# Nanobody design against an archaeal RNA polymerase

The target is an archaeal RNA polymerase, represented by a short chain that may be a single domain. Its site consists of two helical stretches and a loop, with small alanines set among acidic side chains.

Target sequence: MNLIEQIQYEHKLALDHVRHLTRITRSEAEAVMAALDGLEHVDAYYAAKIADILPAHPDDVRAIFARERFSVGSDEIEAIIAAVQENTEA

Starting nanobody (VHH): EVQLVESGGGLVQTGDSLRLSCAASGSGISKALMAWFRQAPGKQRELVARVFASGVTNYADFAKVRFTISRDTAKQTVYLQMSSLRPEDTAVYYCAVLLGPERYWGQGTQVTVSS

In silico complex, binder last:
């Protein structure tokens, strides 16, 4: 893939991400963030990021935390996914 | 509107068990997230356990072994079964219900564990 094609591909990925995000309302995003309150590793930054990305699978959640020095346990991952699924149509 | 009726708190001895109850009512309550939080004197309020409408549960580390959250979907009542209680479990326990972005709190029930 040459440089121009890579740039166009990256722009398409960003546009697809924005379209995915516009499928949920402000109220739904707020509901997801509220459902994440009190989780051990989910502060305000990660709550917003989760509401932005809307992870559906454990690997999606692990990717969000990939650069951290802590690991997120399976129970917390399951709660994150439930918060997204139960407060969105995605 | 959401109404929460808490019960089950009290004074108990180290090693005792206690079951907290919170009956919730209101439009859409069957889709709500239900939780227990606690606040000890001089400390910040902290999650004890939560249960999603799907039945998925999540516990704070201190609660995983000794506490069990459960939900009666017919009555929309959430329970916290506390076993092997210790003095450090002394706190006001709050029922919380989350409907979409809206959070509702009970008045709290005092749990005091004596030595």
């Amino acid at each position: 893939m040459n440089l121009i094609e890579q740039i166009q591909y990256e722009h398409k990925l960003a546009l697809d991400h924005v379209r995915h995000l516009t499928r949920i309302t402000r109220s739904e995003a707020e509901a997801v963030m509220a459902a994440l309150d009190g989780l051990e590793h989910v502060d305000a930054y990660y709550a917003a990021k989760i509401a932005d990305i809307l992870p559906a699978h454990p690997d999606d959640v692990r990717a969000i935390f990939a650069r951290e020095r802590f690991s997120v346990g399976s129970d917390e991952i399951e709660a994150i996914i439930a918060a997204v699924q139960e407060n969105t149509e995605a | 509107e959401v109404q929460l009726v808490e019960s089950g708190g009290g004074l108990v001895q180290t090693g005792d068990s206690l079951r907290l109850s919170c009956a919730a009512s209101g439009s859409g309550i069957s889709k709500a997230l239900m939780a227990w939080f606690r606040q000890a004197p001089g400390k910040q309020r902290e999650l004890v356990a939560r249960v999603f409408a799907s039945g998925v549960t999540n516990y704070a580390d201190f609660a995983k072994v000794r506490f069990t959250i459960s939900r009666d979907t017919a009555k929309q009542t959430v329970y916290l079964q506390m076993s092997s209680l210790r003095p450090e479990d002394t706190a006001v326990y709050y029922c919380a219900v989350l409907l979409g972005p809206e959070r509702y709190w009970g008045q709290g029930t005092q749990v005091t564990v004596s030595s």

Numbering is sequential along each chain. Every structure and ranking here comes from a prediction model, and none is a laboratory measurement.

At the start, the nanobody's CDR2 lies along the target helix running from D75 to N87. CDR1 and CDR3 meet the helix carrying target E30 to A35, beside the D37 to E40 loop. Each round changes the nanobody and compares it with the reference, the best design so far.

## 1. S30D, M34L and P101S

S30 and M34 in CDR1 make no steady contact, while P101 in CDR3 rests against target E30 and A31. The variant ranks far lower. The model cannot place it reliably, so contacts offer no explanation, and no single change can be blamed.

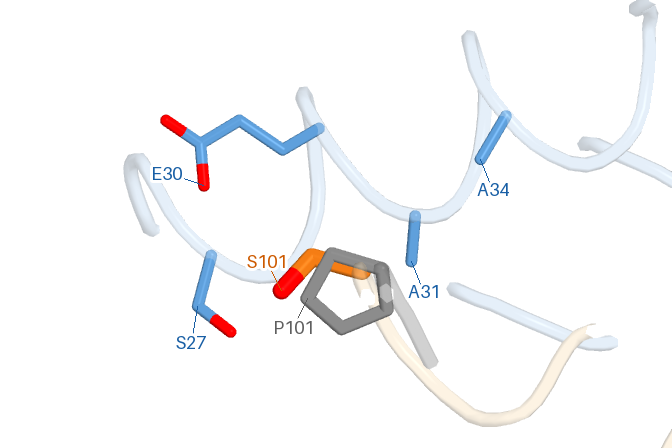
P101S is overlaid on the earlier pose near target E30 and A31, with the old side chain gray, the new one orange and target residues blue. Each close-up shows one of several predicted models, with close polar atoms joined by dashes; the text counts only contacts that most of the models share.

## 2. R50N, A53Q and P101Y

In CDR2, R50 hydrogen-bonds to the backbone of target A35 and D37 and touches L39, while A53's backbone bonds to target E86. P101 meets target E30 and A31.

The ranking is about level, and the reference stays. N50 only grazes target L39, Q53 keeps the backbone bond, and Y101 lies against target S27 and E30. Either the arginine's bonds are dispensable or another change offsets their loss.

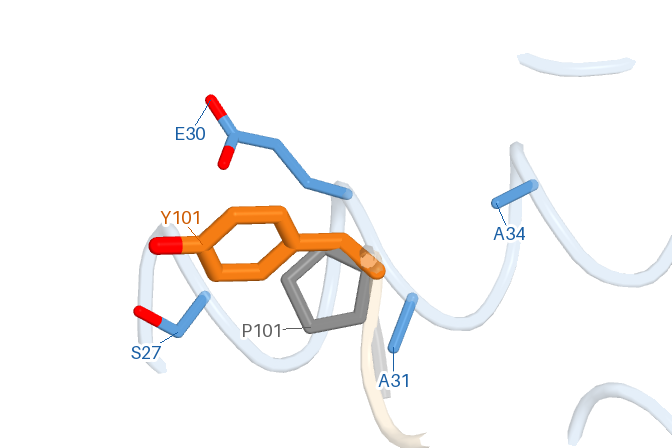
P101Y is shown with target S27, E30, A31 and A34.

## 3. N58I

N58 in CDR2 touches only target A79. With isoleucine there, the design ranks higher and becomes the reference.

I58 keeps that contact and reaches target L39, D75 and E76, while R50 loses its contact with L39. A branched hydrocarbon probably fills the space between the target's loop and helix better than a polar amide, which is costly to bury.

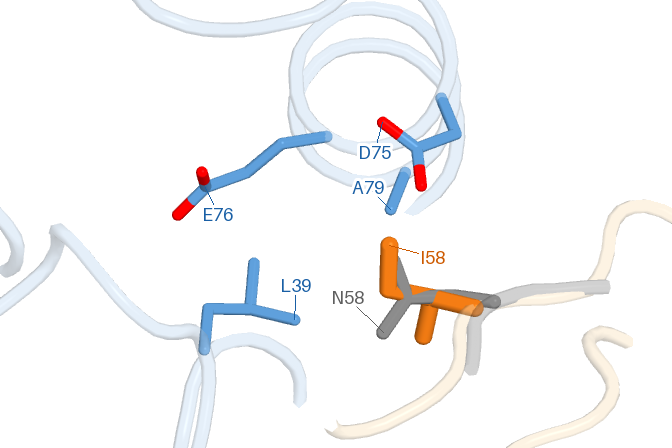
N58I is shown among target L39, D75, E76 and A79.

## 4. P101K

P101 sits against target E30 and A31. Lysine in its place ranks lower.

K101 forms a salt bridge with target E30 but leaves A31. The nanobody's L47 and R103 also lose their packing against target G38 and D37, respectively. An exposed charge pair may be poor compensation for that fit and for proline's restraint on the loop.

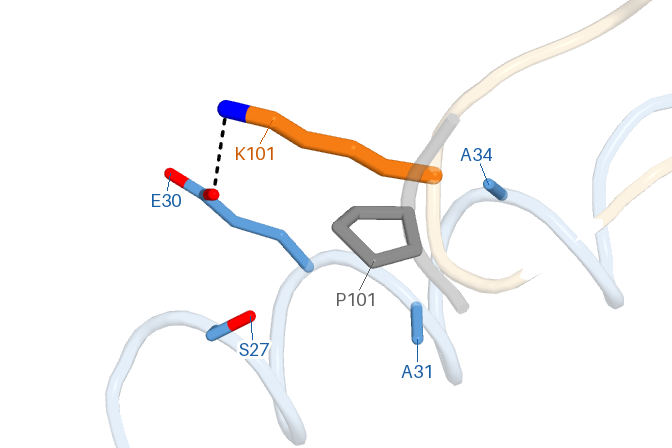
P101K appears beside target S27, E30, A31 and A34.

## 5. S54K, P101K and R103A

S54 in CDR2 bonds to target E86 through both backbone and side chain, and P101 meets target E30 and A31. R103 in CDR3 bonds to the backbone of target A34 and forms a salt bridge with D37.

This combination ranks far lower, with no dependable binding arrangement. P101K is already unfavorable alone, and losing serine's hydroxyl may add to the cost, but the shares cannot be separated.

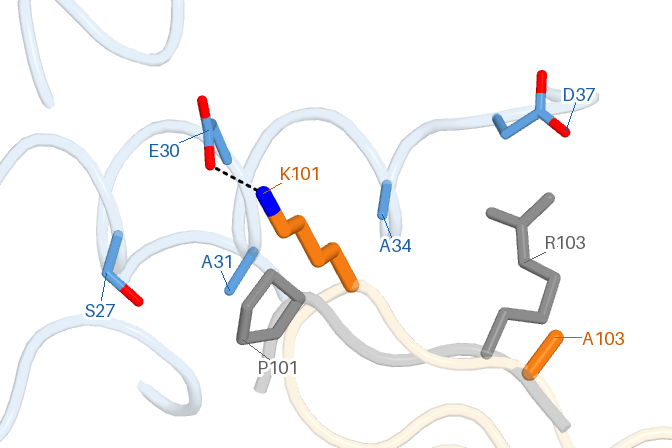
P101K and R103A are drawn with target E30, A31, A34 and D37.

## 6. L33G, F52Y and V56G

L33 in CDR1 touches target A35. In CDR2, F52 covers target A79, A82, A83 and E86, and V56 meets target E78 and A82.

The result ranks far below the reference, and its placement is uncertain. The glycines remove nonpolar surface and add flexibility, while tyrosine brings a hydroxyl toward an alanine patch. Any of these could contribute.

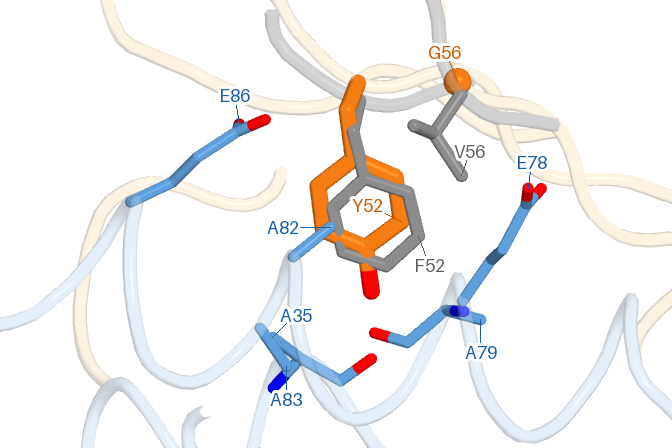
F52Y and V56G are overlaid on the earlier pose near target E78, A79, A82, A83 and E86.

## 7. R50K, I58T and R103E

R50 bonds to the backbone of target A35 and D37, I58 sits between target L39 and the helix, and R103 pairs with target D37.

The ranking falls sharply, and the model settles on no clear pose. Glutamate could repel target D37, threonine offers less nonpolar bulk, and lysine has fewer hydrogen-bond donors than arginine.

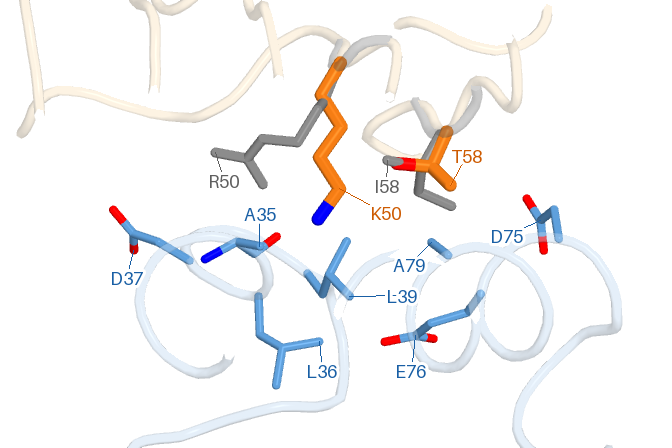
R50K and I58T are overlaid on the earlier pose near target A35, D37, L39 and A79.

## 8. A53K, I58R and R103Y

A53 contributes a backbone bond to target E86, I58 contacts target L39 and its helical neighbors, and R103 engages target A34 and D37.

The variant ranks much lower and cannot be positioned with confidence. Despite the nearby acids, arginine may fit poorly in the space isoleucine fills, though this round does not isolate it.

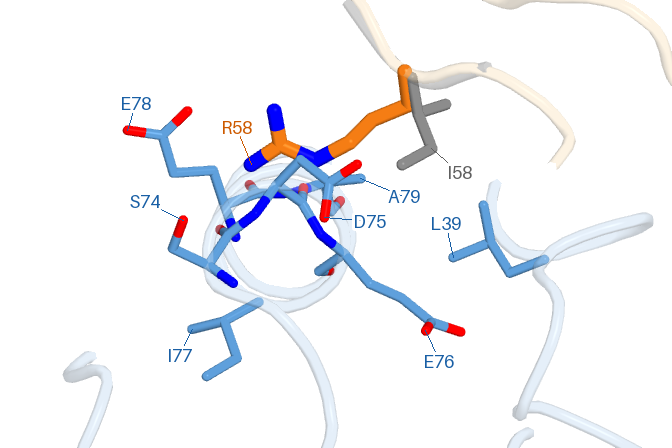
I58R is overlaid on the earlier pose near target L39, D75, E76 and A79.

## 9. P101S

The proline against target E30 and A31 becomes serine, now as the only change. It ranks lower.

S101 keeps only the E30 contact. As with lysine, losing the ring's shape and rigidity is a plausible cause. The drop is smaller than in round 1, suggesting that the CDR1 changes add to the damage there.

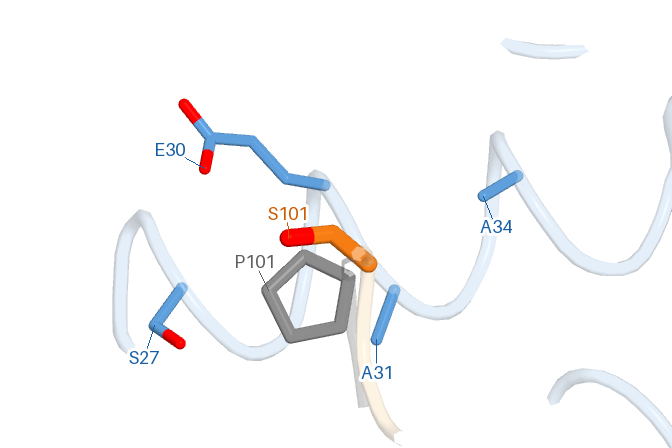
P101S is shown with target S27, E30, A31 and A34.

## 10. S54T

S54 holds target E86 with backbone and side-chain hydrogen bonds. Threonine ranks lower than the reference.

T54 keeps those bonds and adds packing against E86, so the contacts do not explain the drop. Its extra methyl group may suit this CDR2 turn less well.

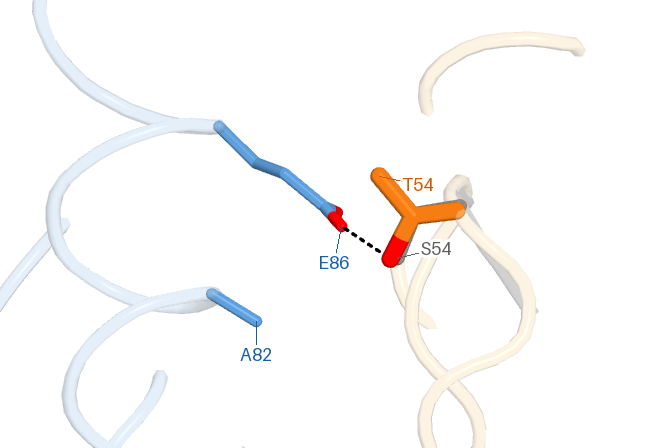
S54T appears beside target A82 and E86.

## 11. L33H, F52E and A53H

L33 touches target A35, F52 covers the alanines around target A82, and A53's backbone bonds to target E86.

Together the changes rank far lower, leaving no trustworthy pose. F52E is a chemical suspect because it puts negative charge over a nonpolar patch flanked by acids, but the histidines could also contribute.

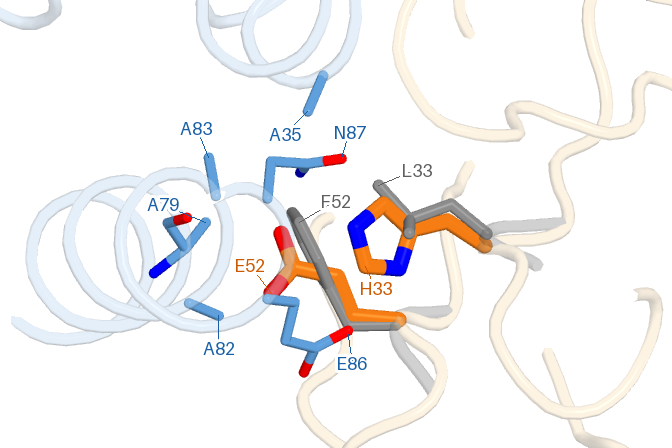
F52E and L33H are overlaid on the earlier pose near target A35, A82, A83 and E86.

## 12. F52P, I58R and L98F

F52 and I58 lie along the target helix around A79, while L98 in CDR3 meets target A34 and A35.

This design ranks far beneath the reference, with its position unresolved. Proline removes the aromatic surface and may distort CDR2, arginine replaces a nonpolar contact, and phenylalanine may crowd the target's alanines.

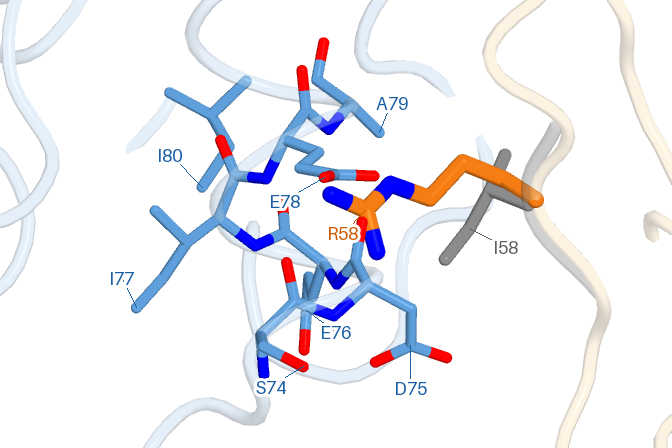
I58R is overlaid on the earlier pose near target D75, E76, E78 and A79.

## 13. R50E, A53M and R103Q

R50 and R103 both engage target D37 and the nearby backbone, and A53 bonds to target E86.

A far lower ranking follows, without a reliable pose. Glutamate at 50 cannot donate arginine's hydrogen bonds and may repel target D37, although its role is not isolated.

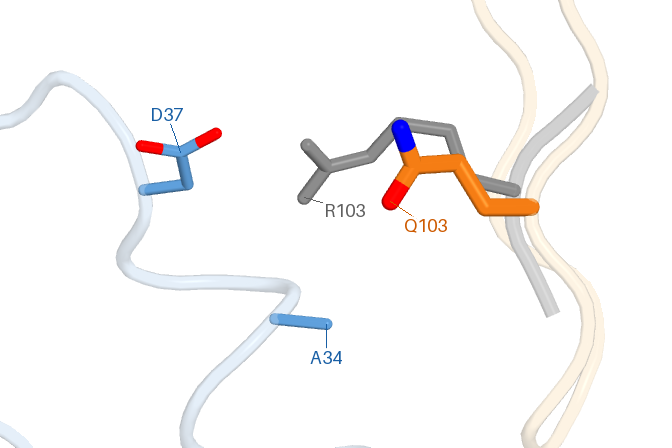
R103Q is overlaid on the earlier pose near target A34 and D37.

## 14. G100T

G100 in CDR3 only brushes target A31 and N87. This single change ranks far lower.

The model no longer finds a convincing placement. There may be no room for a side chain here, or the loop may need backbone angles that glycine adopts more easily.

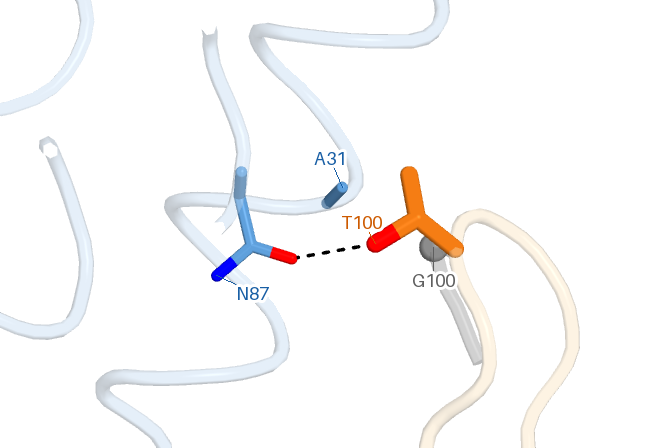
G100T is drawn with target A31 and N87.

## 15. L33T, L98V and R103A

L33 touches target A35, and L98 meets target A34 and A35. R103 bonds to the backbone of target A34 and pairs with D37. The trio ranks higher and is carried forward, with I58, as the reference.

T33 lightly touches target A35 and E86, V98 keeps the A34 contact, and A103 makes no steady contact. Framework F37 now lies against target D37. Smaller side chains may let the nanobody settle more comfortably, though none can take individual credit. The R103 salt bridge is evidently dispensable in this combination.

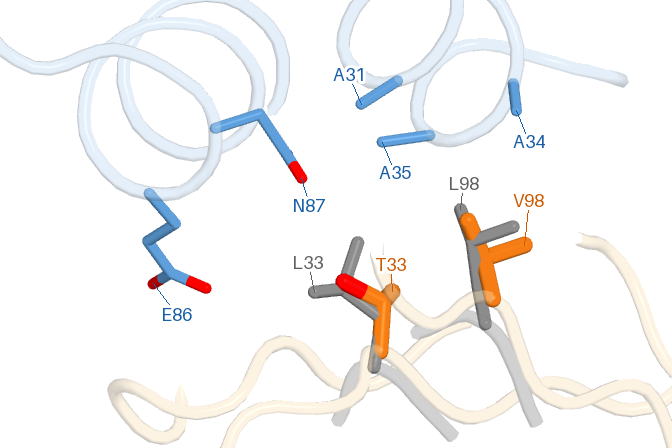
L98V and L33T are shown with target A31, A34, A35 and E86.

## 16. T33L

T33, which skims target A35 and E86, reverts to leucine. The design ranks far lower and loses its well-defined pose.

Threonine therefore matters alongside V98 and A103. Leucine is tolerated in the earlier references, so its fit appears to depend on the surrounding residues.

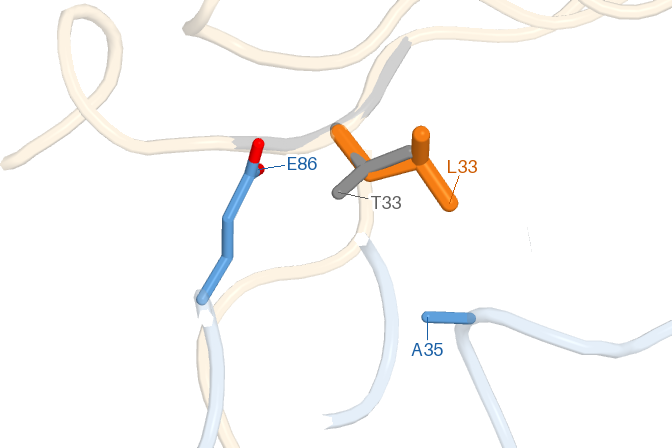
T33L is overlaid on the earlier pose near target A35 and E86.

## 17. G28N, M34S and P101K

G28 and M34 in CDR1 have no steady target contact, and P101 now touches only target E30. The variant ranks far lower.

N28 and S34 stay out of contact, but the pose shifts. K101 meets target S27 and A31 and forms a salt bridge with E28, while framework R45 pairs with target D37. Losing proline, or the usually buried M34, may reshape the loops at a cost these charge pairs do not repay.

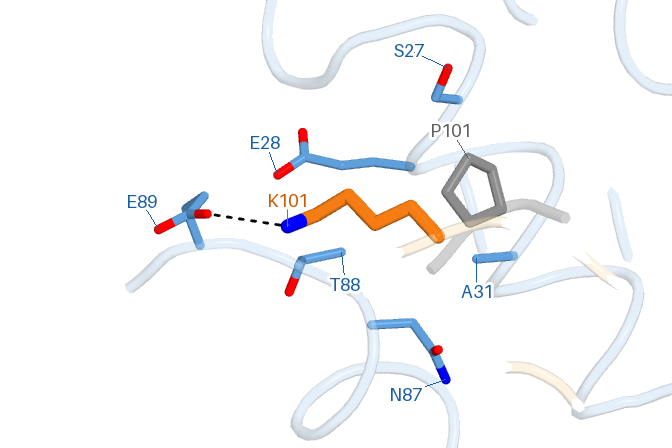
P101K is shown near target S27, E28 and A31, with the old binder overlaid on the new pose.

## What the target wants

The best design comes from round 15 and carries L33T, N58I, L98V and R103A. It ranks far higher than the start, with a confidently predicted interface.

Final nanobody: EVQLVESGGGLVQTGDSLRLSCAASGSGISKATMAWFRQAPGKQRELVARVFASGVTIYADFAKVRFTISRDTAKQTVYLQMSSLRPEDTAVYYCAVVLGPEAYWGQGTQVTVSS

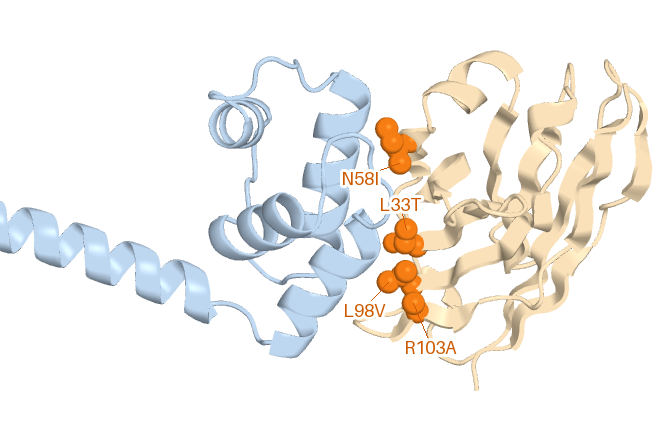
The final complex shows the target in pale blue and the nanobody in pale orange, with side chains changed from the start as orange spheres.

The predictions favor nonpolar CDR2 side chains along the target's alanine-rich helix: aromatic F52, compact V56 and branched I58, which also reaches target L39. Of these, only I58 is supported by a single change. Target E86 takes hydrogen bonds from the nanobody's backbone at 53 and 54 and from S54, where serine is preferred to threonine.

Around the target loop, the nanobody's R50 bonds to the backbone of A35 and D37, while its F37 and L47 meet target D37 and G38. Framework K64 pairs with target D75. Framework D61 remains near the like-charged target E40, an untested pairing.

Facing the other helix, the predictions favor the smaller T33, V98 and A103 as a set, with glycine at 100 and proline at 101. They disfavor threonine at 100, serine or lysine at 101, and leucine at 33 alongside V98 and A103. They also caution against adding positive charge simply because the site is acidic, since fit and loop shape appear to count for more than extra salt bridges.